# Redesigning a minibinder against an ASCH domain-containing protein

The target is an ASCH domain-containing protein from Lactobacillaceae.

Target sequence: MCQIEDEVYDPFLPTLLISLHEEYVKEILTGQKVIEYRRRFFKDSFQAFVYTTGNNGGIQLFIKCAPLIRNNAKALAQIGREIQNDNYDEIYDYFMPKDDGCIIPILKSCAVKKVSLNQLRTVLPQIVIPQSYLFLDRPDKKDLLDFLLKQEYDDLIVNEWDERFAKIKKIVASNK

Starting minibinder: EYYFTISSEPGYSPIDQAQDYFVEELGKSDDDIYATYVEEDKDGNPLYIIIEQDDNKYYFKIN

Predicted starting complex, target first:
Amino acid sequence: MCQIEDEVYDPFLPTLLISLHEEYVKEILTGQKVIEYRRRFFKDSFQAFVYTTGNNGGIQLFIKCAPLIRNNAKALAQIGREIQNDNYDEIYDYFMPKDDGCIIPILKSCAVKKVSLNQLRTVLPQIVIPQSYLFLDRPDKKDLLDFLLKQEYDDLIVNEWDERFAKIKKIVASNK
Amino acid sequence: EYYFTISSEPGYSPIDQAQDYFVEELGKSDDDIYATYVEEDKDGNPLYIIIEQDDNKYYFKIN
Repeated sequence: MCQIEDEVYDPFLPTLLISLHEEYVKEILTGQKVIEYRRRFFKDSFQAFVYTTGNNGGIQLFIKCAPLIRNNAKALAQIGREIQNDNYDEIYDYFMPKDDGCIIPILKSCAVKKVSLNQLRTVLPQIVIPQSYLFLDRPDKKDLLDFLLKQEYDDLIVNEWDERFAKIKKIVASNK
Repeated sequence: EYYFTISSEPGYSPIDQAQDYFVEELGKSDDDIYATYVEEDKDGNPLYIIIEQDDNKYYFKIN
């Protein structure tokens, strides 16, 4: 049995807690979703525990991400369609009010044995589930991070990002 | 502690509005935001959006 700390955790990467809807968590765990869309986010490489939102929510996913790629709405919609066959118009409309946003490449993902909100609050009673993200690498989060790092993982997926980026390289360059 | 009230914009989430205000109006960096979350009242209704940076909390109410 393998724990997050032993195999997939990199102590030199920032470690975040983020939240996603169940449908997106499932798409990541199947390899269908390899980028996340945000208007603003932490810009550098990171690893994250992902809280699945909803009535029966909890942490079920750990991911490792490359630095975000920022661009305009047209470019990001083209990237989303090319990379994971997302609906162009939905992505475009999401970014169009400011005509600016980013994608976050998901390099690796694995399933975590579910950690419920009650379990999280037993370890850190004041923990909040973020709307964007929060850093777990802070002294006041140490006990929670240590707890999460000892959780077992399974179903490691490596999303060949270099190959996917090659497909979008011209899109990124041509929208300057 | 720092408190701000901002006007709602159609088509934007409250989180996006608070982060845009934090960066664009207050001149803060978005490179080292420690956390962004919602504080609820006792009934579960959103009360503030909180952005934490440099051991400070910035409270945003969207009207």

All structures and outcomes described here are computed predictions, and none has been measured in an experiment.

## The first helix, the second strand and the nearby loops

The first candidate combines Asp16Gln, Asp20Tyr and Tyr37Val, which appear to impair predicted binding severely. In the binder's first helix, Asp16 starts out in a salt bridge with target Arg39, and Asp20 pairs with target Arg39, Arg40 and Lys98. Tyr37, in the binder's second strand, rests against target Val128. Once mutated, the binder can no longer be placed reliably on the target. Removing negative charge opposite a basic patch is a plausible cause, though the mutations cannot be judged separately. The starting sequence remains the working design.

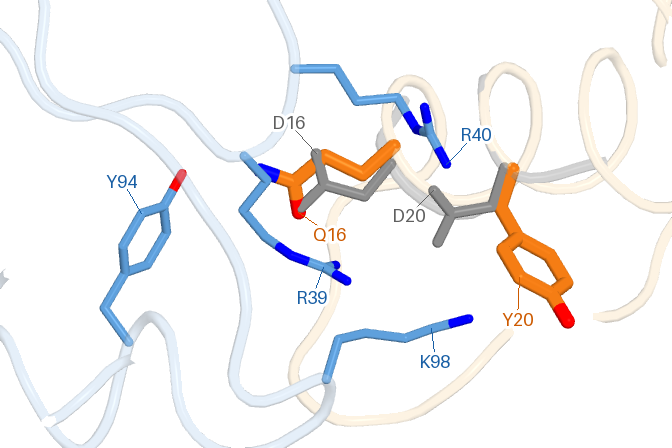
Asp20Tyr and Asp16Gln are laid onto the earlier design's pose, with old side chains in gray, new ones in orange and target Arg39, Arg40, Tyr94 and Lys98 in blue. The close-ups each come from a single predicted structure, whose polar contacts are dashed; the text goes by what most predictions agree on, which may be fewer bonds.

With Gln17Thr, Asp31Asn and Val38Ala, the binder may well bind far less avidly, according to the prediction. Binder Gln17, in the helix, has no lasting contact to lose. Its loop residue Asp31, however, forms a salt bridge with target Lys43, and its strand residue Val38 touches target Gln131. No dependable complex emerges for this candidate, so the damage cannot be traced to any one mutation, and the set is dropped.

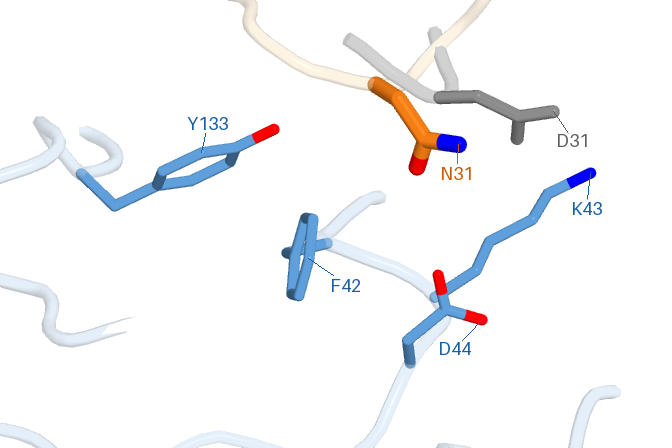
Asp31Asn is shown with target Phe42, Lys43, Asp44 and Tyr133.

Glu40Phe, within the binder's second strand, is predicted to disfavor binding strongly. The glutamate makes no consistent contact with the target, yet replacing it with a bulky, uncharged ring leaves the binder's placement uncertain. The contacts do not explain this result, and the glutamate stays.

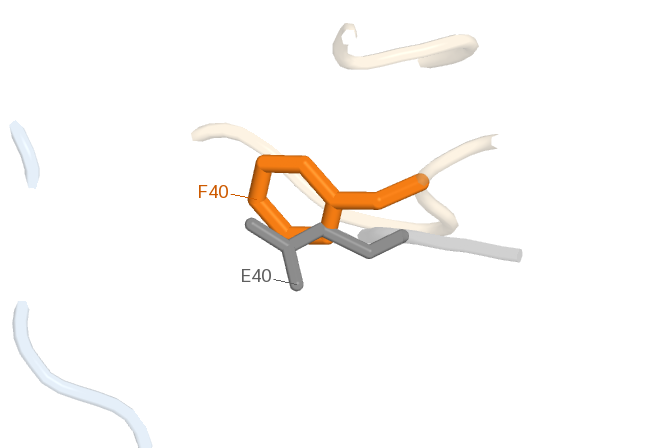
Glu40Phe is laid onto the earlier design's pose, with no target residue near enough to be drawn.

After Asp30Tyr, the modelled binder likely binds much more loosely. Asp30 lies in the loop between the binder's helix and second strand, where it forms a salt bridge with target Arg40. Tyrosine is larger and cannot supply that charge, and the candidate has no well-defined binding mode. The charge pair probably helps anchor the loop, and the working design retains it.

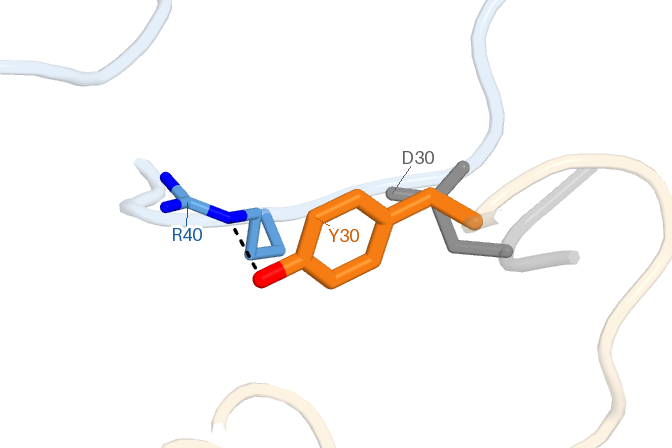
Asp30Tyr is shown beside target Arg40.

The bottom line on Asp20Gln is much poorer predicted binding. Glutamine can still form hydrogen bonds, but it cannot reproduce the aspartate's salt bridges to target Arg39, Arg40 and Lys98, and no trustworthy arrangement of the complex is found. Because this mutation comes alone, it shows that binder Asp20 matters in its own right, presumably for its charge. That reading also fits the earlier candidate with tyrosine here. Asp20 is kept.

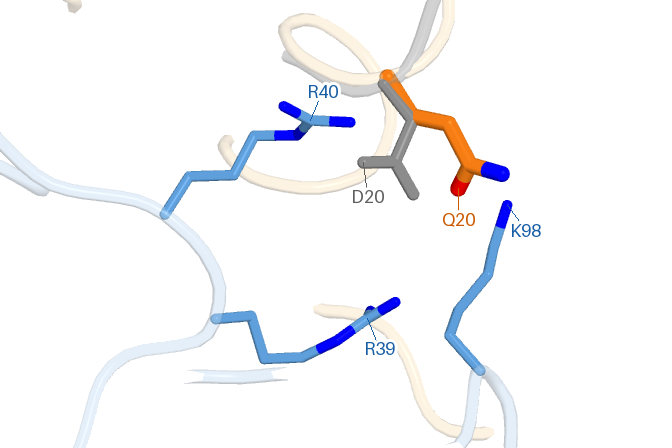
Asp20Gln is laid onto the earlier design's pose among target Arg39, Arg40 and Lys98.

Tyr12Ala, Tyr34Asn and Ala35Ser together appear to impair binding in the prediction. Binder Tyr12, in a loop, lies against target Pro97 and Lys98, contacts that alanine does not sustain. In the binder's second strand, Tyr34 pairs its backbone with target Phe135 and leans on both that residue and target Arg138, whereas asparagine offers only a hydrogen bond to the arginine. Binder Ser35 touches target Leu134, as the alanine does.

Elsewhere, binder Thr36 loses its backbone hydrogen bond with target Tyr133, and binder Asp55 loses its salt bridge with target Arg138. The pattern suggests a loosened strand pairing as well as lost aromatic packing. None of these mutations is carried forward.

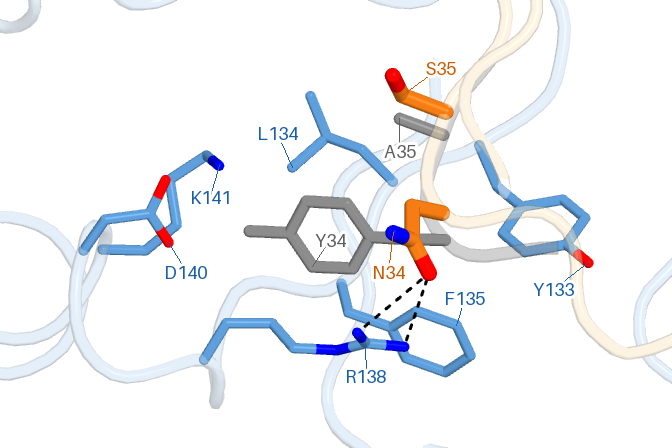
Tyr34Asn and Ala35Ser are shown with target Tyr133, Leu134, Phe135 and Arg138.

## The surfaces facing target Ser132 and Arg39

With Thr36Val, the binder may well bind the modelled target more avidly. The threonine, in the second strand, makes backbone hydrogen bonds with target Gln131 and Tyr133. Valine pairs with target Ser132 and Tyr133 and also nestles against that serine. Around it, binder Gln19 meets target Arg40, binder Tyr37 reaches target Pro130, and the backbone of binder Val38 hydrogen bonds to target Gln131.

Valine keeps threonine's branched, strand-friendly shape but has a methyl group in place of the hydroxyl, which may suit a tightly packed site better. This candidate becomes the working design.

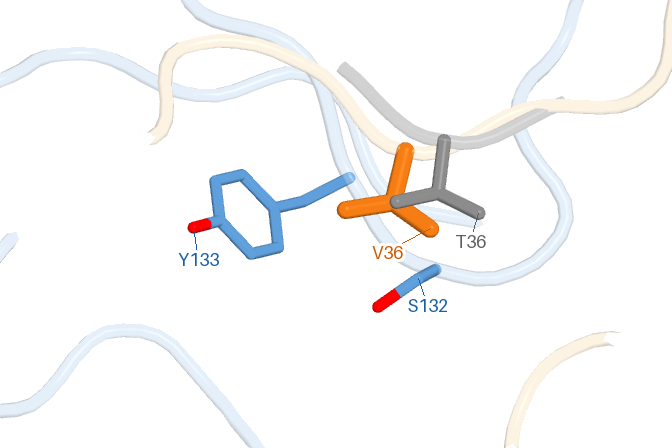
Thr36Val is shown opposite target Ser132 and Tyr133.

Ile15Ala, Gln19Met and Val38Ala, all within the binding region, together favor predicted binding. In the helix, Ile15 only grazes target Gln131 and Ser132, while the smaller alanine settles against Gln131. Binder Met19 keeps the contact with target Arg40. In the strand, Ala38 still touches target Gln131 but lacks the valine's backbone hydrogen bond to it.

Binder Gly11 gains a backbone hydrogen bond to target Arg39, binder Ile33 packs against target Tyr133, and binder Val36 adds backbone pairing with target Gln131. Binder Asp30 loses a salt bridge to target Lys43, and binder Tyr37 leaves target Pro130. Smaller side chains may let the binder sit closer, but the gain belongs to the group, and all three mutations join the working design.

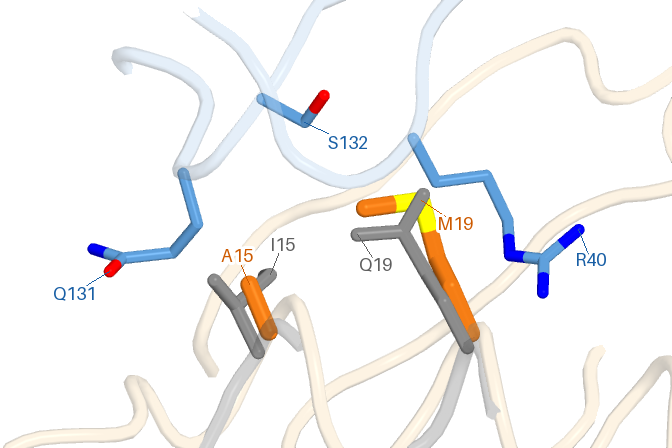
Gln19Met and Ile15Ala are shown with target Arg40, Gln131 and Ser132.

After Val36Met, the binder is expected to bind more loosely. Methionine preserves the backbone pairing with target Gln131, Ser132 and Tyr133, along with the packing against the serine. The losses lie elsewhere: binder Gly11 no longer hydrogen bonds to target Arg39, and binder Tyr34 stops packing against target Phe135. A longer, unbranched side chain may shift the binder's seating enough to disturb them. Valine stays.

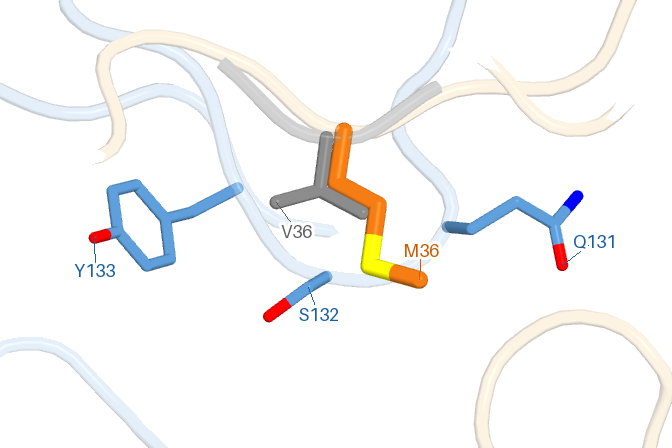
Val36Met is shown alongside target Gln131, Ser132 and Tyr133.

For Asp16Ala, the bottom line is poorer computed binding. The aspartate on the binder's helix both lies against target Arg39 and forms a salt bridge with it, while alanine hardly reaches it. Since charge and packing disappear together, this candidate cannot tell which matters more. The working design is unchanged.

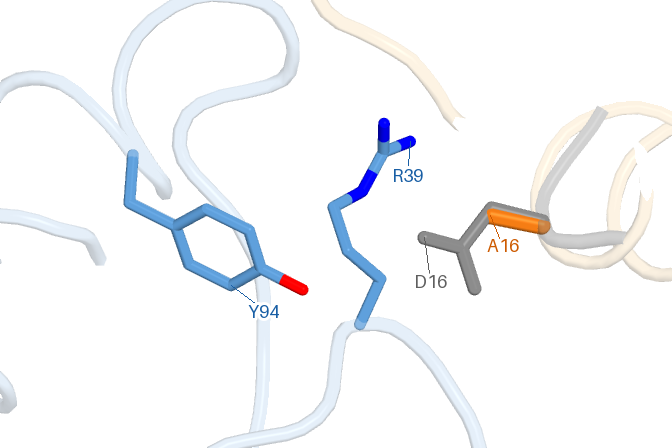
Asp16Ala is shown near target Arg39 and Tyr94.

Val36Ser appears to impair modelled binding greatly. The backbone hydrogen bonds to target Gln131, Ser132 and Tyr133 survive, but the packing against Ser132 does not. Serine is small, polar and less inclined to form a strand. With threonine and methionine also faring worse than valine, binder position 36 seems to prefer a side chain that is at once compact, branched and nonpolar. Valine is retained.

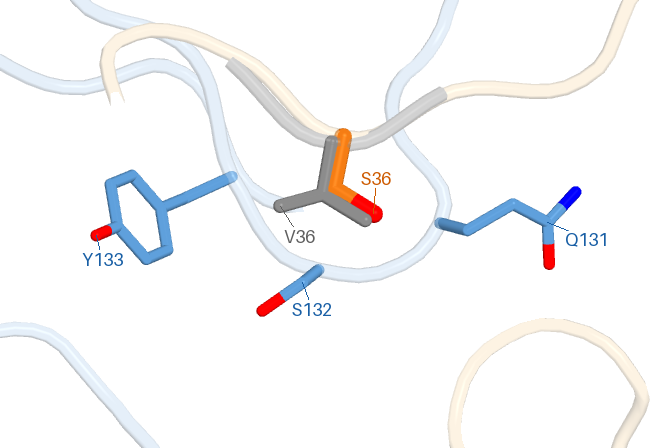
Val36Ser is shown facing target Gln131, Ser132 and Tyr133.

With Asp16Gln, the prediction is that the binder may well bind less avidly. Glutamine still rests on target Arg39 but forms no salt bridge. Binder Tyr12 gains a hydrogen bond to the backbone of target Lys98, and binder Tyr48 meets target Gln131. On the other hand, binder Val36 loses its backbone pairing with target Ser132, and binder Asp31 comes close to the like charge of target Asp44. Since neither alanine nor glutamine matches it, Asp16 probably contributes through its charge, and it stays.

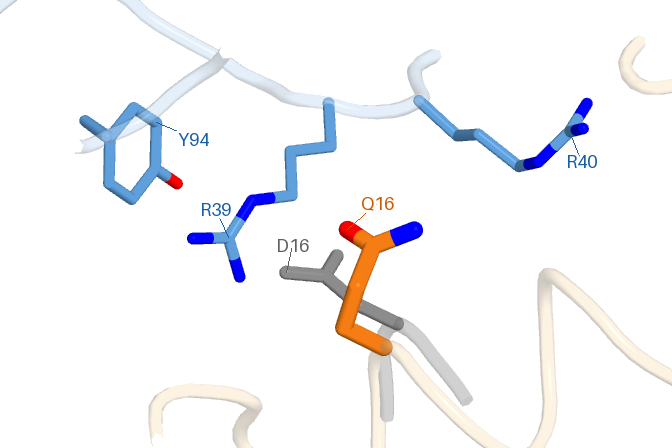
Asp16Gln is shown with target Arg39, Arg40 and Tyr94.

## The loops and the far end of the second strand

Pro46Ile, in the loop leading to the binder's third strand, is predicted to favor binding. Proline has no sustained contact with the target, and isoleucine only brushes target Gln131, but binder Ile49 in that strand now packs against the same glutamine. The benefit may therefore be indirect, with the removal of proline's backbone constraint letting the strand settle toward the target. The working design takes on Pro46Ile.

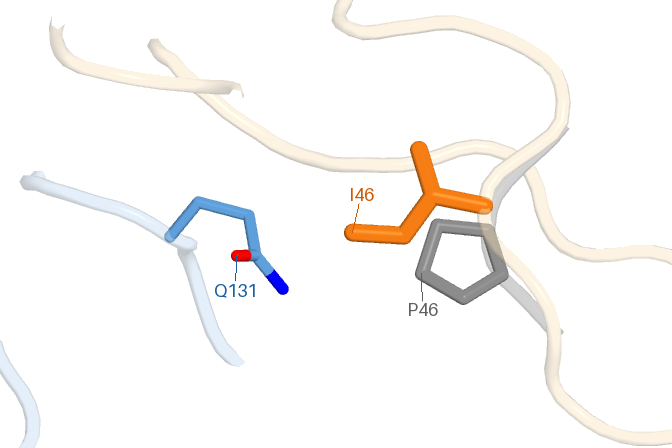
Pro46Ile is shown near target Gln131.

After Asp31Asn, the modelled binder likely binds about as before. The aspartate touches target Lys43 and forms a salt bridge with it. Asparagine instead lies against target Phe42 and hydrogen bonds to target Asp44 and the backbone of target Lys43, which plausibly offsets the lost charge pair. This mutation also belongs to an early candidate that fares very badly, but alone and in this background it is tolerated. With no gain, the working design keeps Asp31.

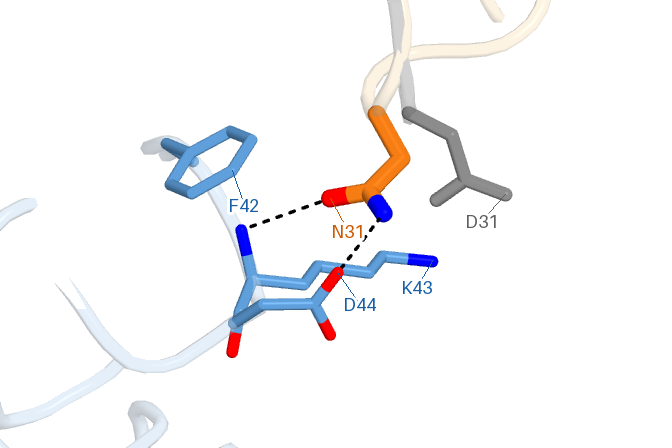
Asp31Asn is shown beside target Phe42, Lys43 and Asp44.

The bottom line on Glu40Phe, tried again on the current working design, is that predicted binding is essentially unaffected. The glutamate still has no regular partner, and phenylalanine makes only glancing contact with target Gln131. The contrast with its large penalty in the starting design shows that a computed effect can depend on the surrounding sequence, perhaps because a better-seated binder absorbs more disturbance. The mutation is not adopted.

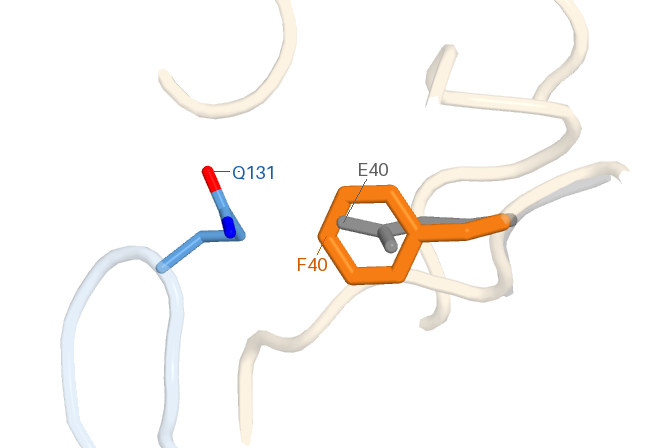
Glu40Phe is shown with target Gln131.

Ser8Ala appears to have no appreciable effect on predicted binding. Neither residue engages the target consistently from this binder loop. Nearby, binder Tyr12 loses its contact with target Pro97 at no evident cost. The working design keeps the serine.

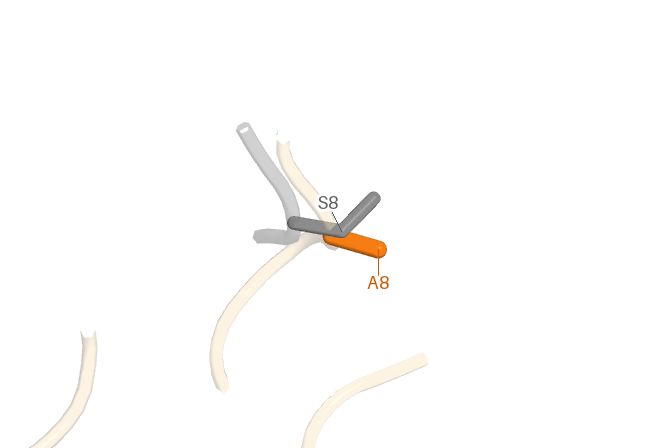
Ser8Ala is shown with no target residue close enough to be drawn.

With Tyr37Ala, the binder may well bind less avidly in the computed complex. The tyrosine extends from the second strand to pack against target Val128, whereas alanine merely skims target Val128, Pro130 and Gln131. Binder Glu52 gains a salt bridge with target Arg138, but binder Asp30 loses its own with target Arg40. A large side chain seems useful for reaching this nonpolar spot, a reading compatible with the first candidate, which includes Tyr37Val. Tyrosine stays.

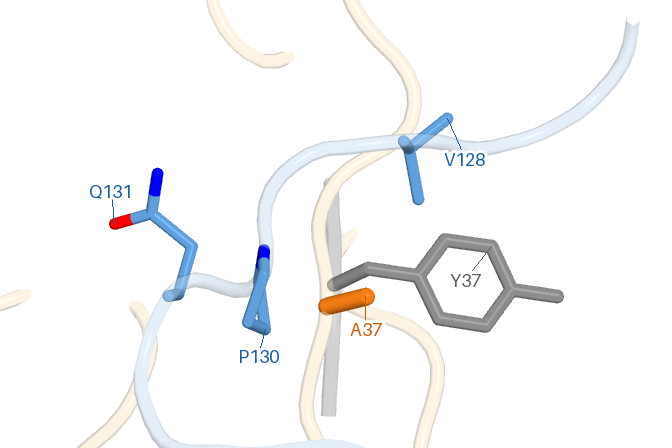
Tyr37Ala is shown opposite target Val128, Pro130 and Gln131.

Tyr12Phe, in a loop within the binding region, has a roughly neutral influence on predicted binding. Both rings lie against target Arg39, Pro97 and Lys98, which suggests that the ring does the packing and the hydroxyl adds little. The working design retains Tyr12.

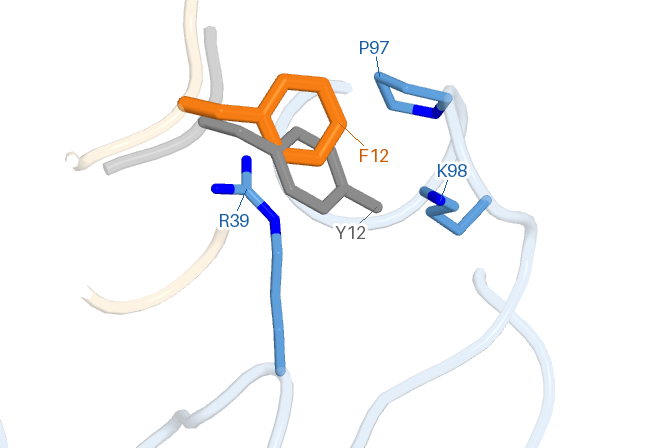
Tyr12Phe is shown among target Arg39, Pro97 and Lys98.

## The interface as a whole

The best design overall carries Ile15Ala, Gln19Met, Thr36Val, Val38Ala and Pro46Ile. It is predicted to bind far better than the starting minibinder, and its interface is modelled with confidence.

Final sequence: EYYFTISSEPGYSPADQAMDYFVEELGKSDDDIYAVYAEEDKDGNILYIIIEQDDNKYYFKIN

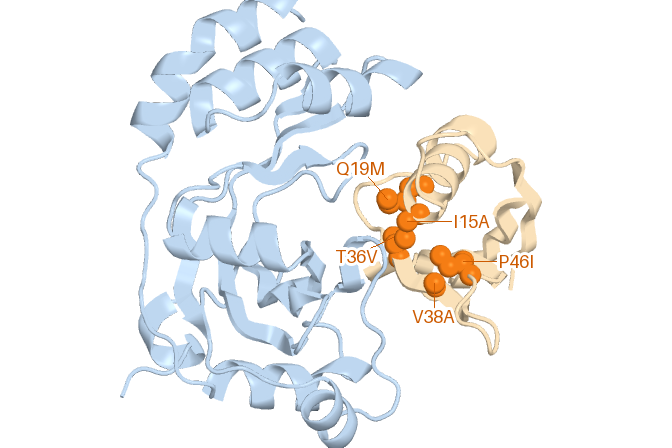
The whole final complex is shown with the target in pale blue, the binder in pale orange and the side chains that differ from the start as orange spheres.

The predictions favor a binder that presents negative charge to target Arg39, Arg40 and Lys98. Aspartates at binder positions 16, 20 and 30 each have support from single mutations. Binder Glu24 joins the same network and binder Asp55 pairs with target Arg138, though neither is tested directly. Position 31 accepts asparagine in the final background.

They also favor a binder strand whose backbone pairs with the target from Gln131 to Phe135. On the binder, that strand does best with compact, nonpolar valine at position 36 and a large side chain such as tyrosine at 37, while Tyr34 has support only from a combined change. Either tyrosine or phenylalanine serves at binder position 12. Ala15, Met19 and Ala38 are favored as a set, and isoleucine is preferred to proline at 46.

The changes to avoid, by these predictions, are neutralizing the aspartates that face the target's basic patch, making binder position 36 polar or long, and trimming the binder's interface tyrosines to small side chains.